Researcher: The binder, an antibody Fv, covers a patch of strands, loops and a short helix on a Cro/Cl family transcriptional regulator from Burkholderiales, possibly just one domain of it.

The target sequence is MMIKYIPVIAMSMLSLSAMAVQKDITVVADVDPTLELLQPDGSALPSTLRLSYVPGSGLQKQSVQTKIFSNDASRDLQVRLAVEPQLVSVTNTSAEPIPLSVAYGGKELNVTPITIKASDVFTDASATSTTNMPLEIKPSKASVITTAGSYQGVVSIVLTQAAKAVAPPSK

The starting design is VH: EVQLQQSGAELVKPGASVKLSCKASGYTFTDGFMYWVKQRPGQGPEWIGEIYTSRGDTKFNEKFKSKATLTVDKSSSTAYIQLSSLTSEDSAVYYCSSEEFYLKTSQYDYYWGQGTTLTVSS VL: DVVMTQTPKFLLVSAGDRVTITCKASQSVSFFLAWYQQKPGQSPKLLIYYASNRATGVPDRFTGSGYGTDFTFTISAVQAEDLAVYFCQQDYSDVYTFGGGTKLEIK

A model of the two together, with the target as the first chain:
């Protein structure tokens, strides 16, 4: 019974590919249980960011303002990507992927962590959140889409808190 | 203090190539990108392209893709633009530019080099 | 490419006057619009980013507004040191583009 519906789904996907190119990005954050990555007003980040495509101008970028909420304003933060992000066609696997650049707080992220010093983003020891940091996503190369279809990608952000430096016991 | 120090003025003949430099100091070079901009007298700037300093990836204005080559030397924190097959249309001031985000104030600033004047004359 | 049409091309004003410069994009650039000041013999200096945010150290008399295709830059009370050319620039699309500039002169 389920096999009989696969051809109908393929016909629907062909119809979508004849219409417009869709470019959706899912932002996933793997955060330390003591941290939250939220919008400045405390609301969740959008589950999907859409990059608009305009023939002749390519893919347009997106930016979301964020804060990191923390129970411990004395600890540095570490941020990296889980994998190098790209948009891939889910309707045509032979289409060339579109690599993405992700910048956080003005710094390009990759799979190597960057350190954000607590003293730079927390105003004092009682702070519960950082200053605002933009998350910006754009193609890292000029983007001419020649193959119609649905393009999707995942931006997987890994956010952790550095362990506190512990002085040797003095007792 | 952030500084972008560009190489000195160049006077070159048509058909030659030239390589201009932009040395960065006062910020972390390897986590960002460097823009290159052309400005002819009395005209608005034109974006040539950018290079990602960590990966070396480049993105170009199509107008300049065959004219310009962008490179970086991470060990010296220096970006380069090479311009080939020079004509009088390439006579301009060339700027490098970068950005910094100030975490404490949540503000951007963009830094520009002082510019390098290129004159192509026979 | 996104064409940025900037008006007026030239302004001659008195100190203390309010100046308004507009920038129109040939397609939406969302809020990804910057304003630069370029004084004679100098490189450009960022004044406004994200359409309305002032860069570090930029005086309050400089403001920006707009979204999509229509953007406005205002100097609330012009001072003699504001003599410069002003440019808009979008960085929304793959190819960044600038307006043609507005030359501001003070009587």

Modeller: All structures and binding effects here come from computation rather than measurement. Numbering is sequential along each chain. Binder residues are labelled heavy or light, and the rest are the target's. Each design is built on and compared with the reference, the best so far, initially the starting design.

Researcher: What happens with heavy Y52F and light D94N?

Modeller: Heavy Y52, in CDR-H2, lies against S101, E108 and S140 and hydrogen-bonds to K138. Light D94, in CDR-L3, bonds to S57 and S143. This design ranks far lower. Phenylalanine keeps only E108, and asparagine merely grazes its neighbours. The lost hydrogen bonds may matter, but neither mutation can be blamed separately.

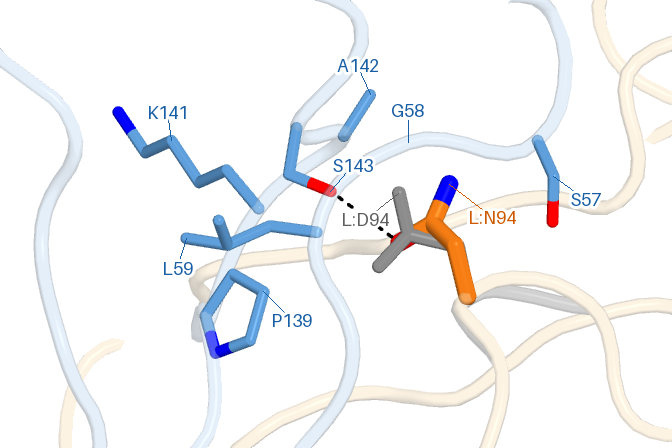
Light D94N near target S57 and S143, with the old side chain gray, the new one orange and target residues blue. These views use one predicted model apiece and draw its polar contacts as dashes; the text follows the consensus of the predictions, so the two can differ.

Researcher: And heavy T28D with heavy G32N, in CDR-H1?

Modeller: The old residues only brush K107 and E108, respectively. The pair is predicted to be harmful. Aspartate gains a salt bridge with K107, but asparagine adds little, and heavy D31 loses its backbone bond to E108. Replacing glycine may disturb the loop enough to outweigh the new bridge.

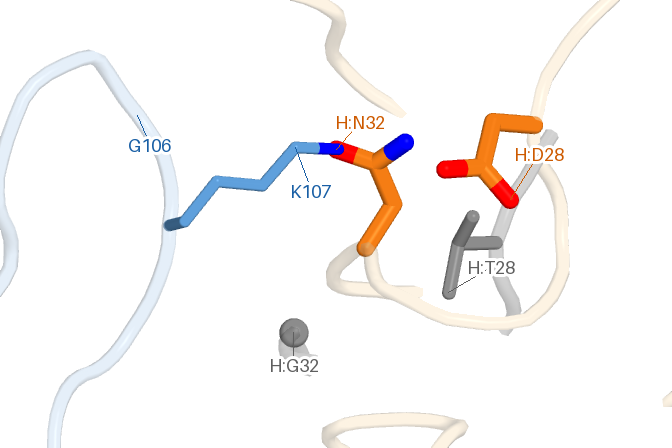
Heavy T28D and G32N beside target G106 and K107.

Researcher: What about heavy D57Y with light Y92A?

Modeller: Heavy D57 touches K141, while light Y92 rests on Q60 and K61 and bonds to K61 backbone to backbone. The result ranks higher and becomes the reference. The new tyrosine covers S140 and K141. Alanine keeps the backbone bond, and light F31 and light Y50 now reach S63. Broader packing and a resettled light chain could both contribute.

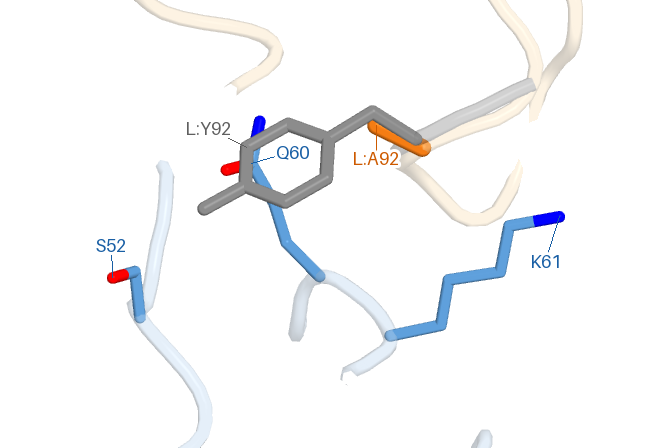
Light Y92A beside target Q60 and K61.

Researcher: How does heavy L103P fare?

Modeller: This CDR-H3 leucine nestles against D120, V121 and M133, its backbone bonded to T131. The variant is expected to be a much weaker binder, and its placement on the target is unreliable. Proline restricts the backbone and lacks an amide hydrogen, so it probably disrupts the loop's fit.

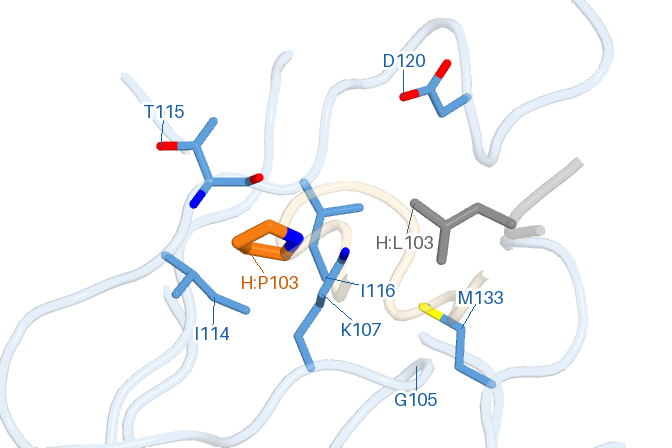
Heavy L103P overlaid on the reference pose, near target I116, D120 and M133.

Researcher: What comes of heavy K59R with heavy F101L?

Modeller: Heavy K59 bonds to the P139 backbone and touches K141. Heavy F101, in CDR-H3, sits on G105, G106, M133 and P134. Together the mutations are predicted to be very harmful, leaving no trustworthy arrangement to inspect. Leucine may cover the glycines less well than a flat ring, though arginine could also be responsible.

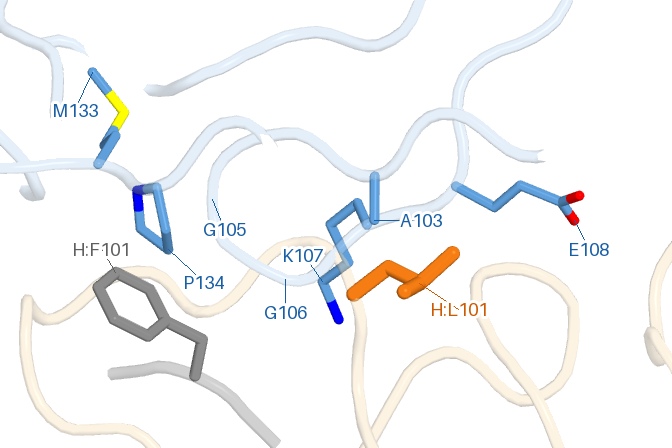
Heavy F101L overlaid on the reference pose, near target G105, G106, M133 and P134.

Researcher: And heavy S54A with heavy F101G?

Modeller: In the reference, heavy S54 hydrogen-bonds to E108, and heavy F101 covers the patch just described. This design ranks far lower, again with an uncertain position on the target. Losing the hydroxyl or the whole aromatic side chain could explain it.

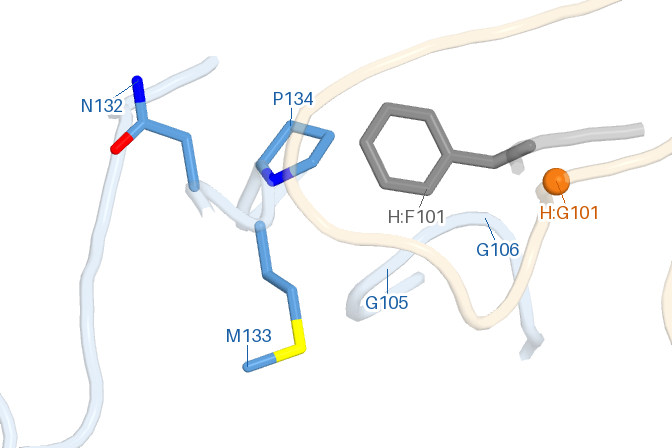
Heavy F101G overlaid on the reference pose, near target G105, G106, M133 and P134.

Researcher: What do heavy D31E and heavy R55K do?

Modeller: Heavy D31 has a salt bridge with K107 and a backbone bond to E108. Heavy R55 pairs with E108 and bonds to the L100 backbone. A stronger binder is expected, so both mutations enter the reference. Glutamate preserves the bridge and backbone bond, lysine pairs with E84 instead, and heavy Y57 reaches P99. The same charges with different reach may fit better, though their shares are unknown.

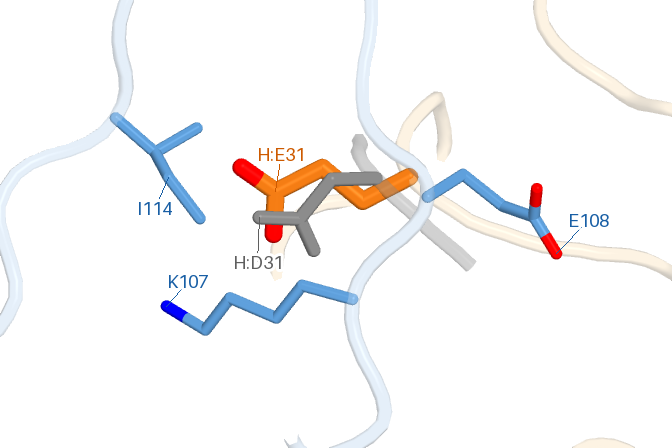
Heavy D31E beside target K107 and E108.

Researcher: How about heavy E31Q with heavy T58W?

Modeller: Heavy E31 holds that bridge to K107, while heavy T58 skims K141 and A142. The combination ranks lower. Glutamine keeps the backbone bond but cannot form a salt bridge, and tryptophan makes little contact. Heavy F33 and heavy Y57 also lose packing. The missing charge is a plausible cause, as is the added bulk.

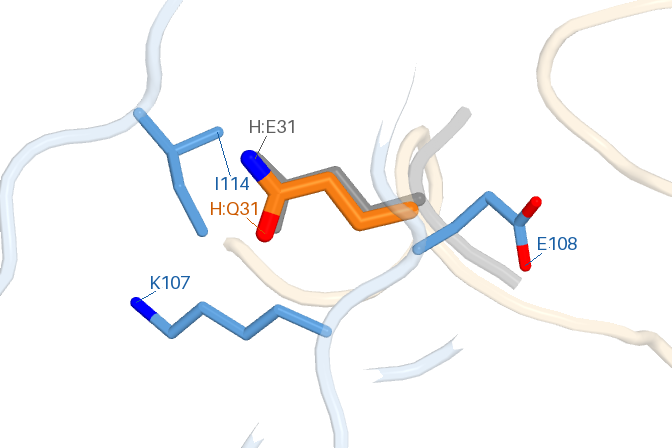
Heavy E31Q beside target K107 and E108.

Researcher: What does heavy Y52S do alone?

Modeller: By now the tyrosine leans on E108 and S140, without its initial bond to K138. Serine is predicted to be helpful and is carried into the reference. It hydrogen-bonds to E108, as does heavy S54, and heavy K55 settles against the same residue. A small hydroxyl side chain apparently suits this carboxylate better than a ring.

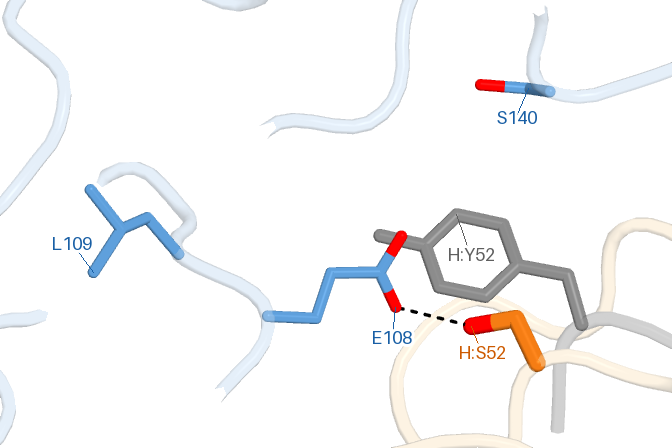
Heavy Y52S near target E108, L109 and S140.

Researcher: And heavy F33L with heavy Y57F?

Modeller: Heavy F33 contacts E108 and K138, and heavy Y57 spans P99, S140 and K141. This variant is expected to be a weaker binder. Leucine hardly reaches either partner, and the new phenylalanine loses P99. Thinner packing at either site may be the cost.

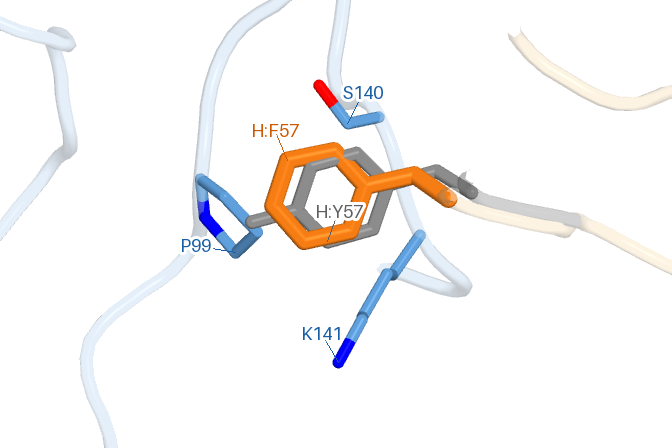
Heavy Y57F near target P99, S140 and K141.

Researcher: What is the effect of heavy S106E?

Modeller: This CDR-H3 serine touches N132 and bonds to its backbone. The mutation is predicted to be harmless but no real help, so the reference stands. Glutamate keeps those contacts, adds a bond to the N132 side chain and reaches T131. However, heavy K104 loses its backbone bond to D120 and heavy F101 leaves G106, so gains and losses may cancel.

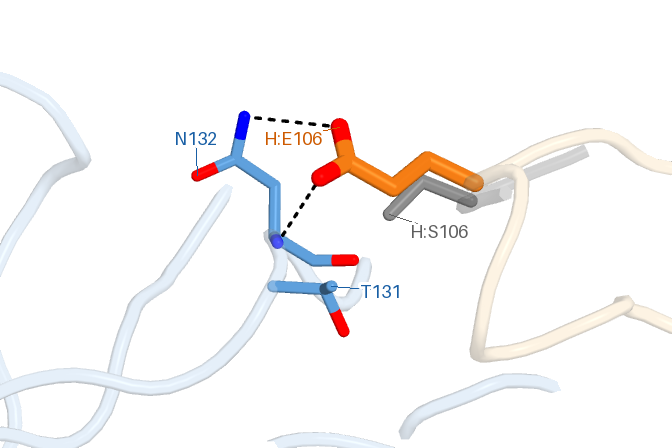
Heavy S106E beside target T131 and N132.

Researcher: What about heavy K59D with light D91W?

Modeller: Heavy K59 bonds to the P139 backbone and lies along S140 and K141. Light D91 has a salt bridge and a backbone bond with K61. The design ranks much lower. Aspartate bonds to the A142 backbone instead of P139, and tryptophan keeps its backbone bond but trades the bridge for packing. Light D94 also loses a bond to S143. These polar losses probably matter, though the mutations cannot be separated.

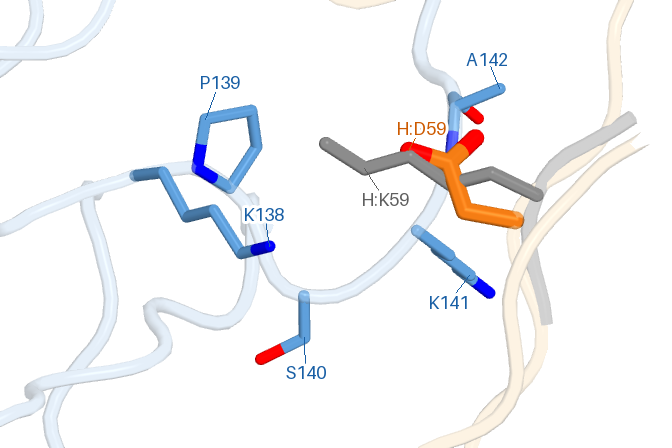
Heavy K59D near target P139, K141 and A142.

Researcher: How do heavy F33M and heavy L103W fare?

Modeller: Heavy F33 rests on E108 and K138, and heavy L103 on D120, V121 and M133, with its backbone bond to T131. The design ranks about level with the reference, which stays. Methionine makes only glancing contact. Tryptophan retains leucine's partners and adds G105, K107 and I116. That site seems to have room for bulk, and a gain there might offset a loss at heavy 33.

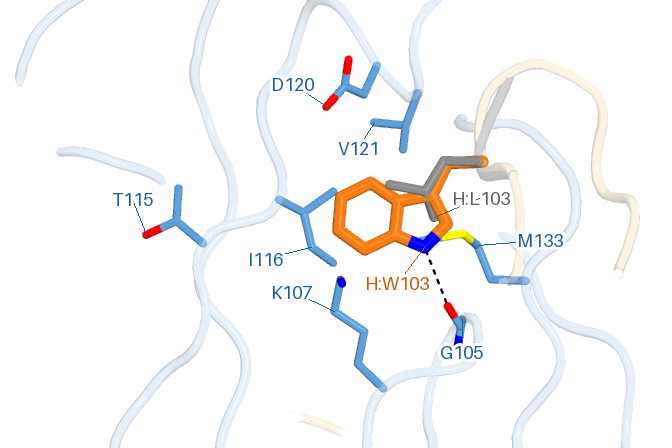
Heavy L103W among target G105, K107, I116, D120, V121 and M133.

Researcher: And heavy F101L with light F32I?

Modeller: Heavy F101 covers G105, G106, M133 and P134, while light F32, in CDR-L1, lies across K61, Q62 and S63. The pair is predicted to be harmful. Leucine holds no consistent contact, and isoleucine keeps only K61. Both surfaces seem to prefer a broad ring, although neither mutation appears alone.

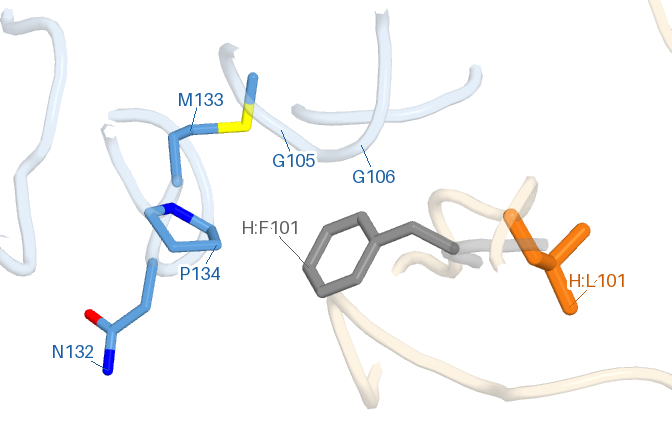
Heavy F101L near target G105, G106, M133 and P134.

Researcher: Which design is best overall?

Modeller: The one with heavy D31E, Y52S, R55K and D57Y plus light Y92A. It ranks far higher than the start, and its interface is predicted with confidence.

Its sequence is VH: EVQLQQSGAELVKPGASVKLSCKASGYTFTEGFMYWVKQRPGQGPEWIGEISTSKGYTKFNEKFKSKATLTVDKSSSTAYIQLSSLTSEDSAVYYCSSEEFYLKTSQYDYYWGQGTTLTVSS VL: DVVMTQTPKFLLVSAGDRVTITCKASQSVSFFLAWYQQKPGQSPKLLIYYASNRATGVPDRFTGSGYGTDFTFTISAVQAEDLAVYFCQQDASDVYTFGGGTKLEIK

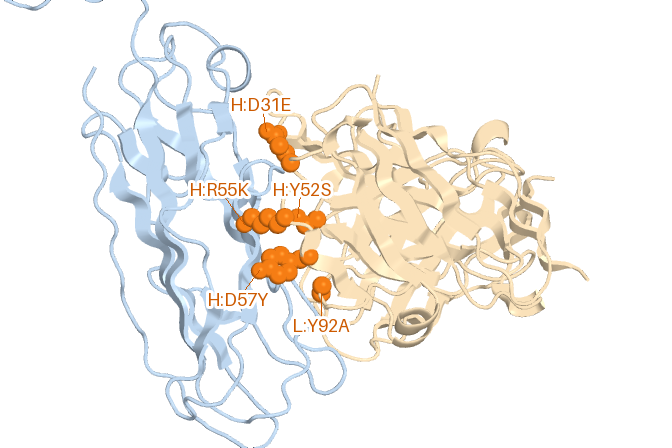
The final complex, with the target pale blue, the binder pale orange and side chains that differ from the start as orange spheres.

Researcher: So what does this target want from a binder?

Modeller: The predictions favor matched charges: acids at heavy 31, heavy 50 and light 91 for K107, K138 and K61, and lysine at heavy 55 for E84. They favor small hydroxyls at heavy 52 and 54 around E108, and keeping heavy K59 and light D94 bonded to the loop around P139 and S143.

For packing, they favor aromatic rings at heavy 101 over G105, G106, M133 and P134, at heavy 57 by P99, S140 and K141, and at light 32 across K61 to S63. Heavy 103 suits a sizeable hydrophobic residue, while light 92 can be small because its backbone makes the bond.

They argue against proline at heavy 103, shrinking heavy F101 and removing paired charges, though the last two rest on combined mutations. Extra contacts are not expected to strengthen binding when they displace existing ones.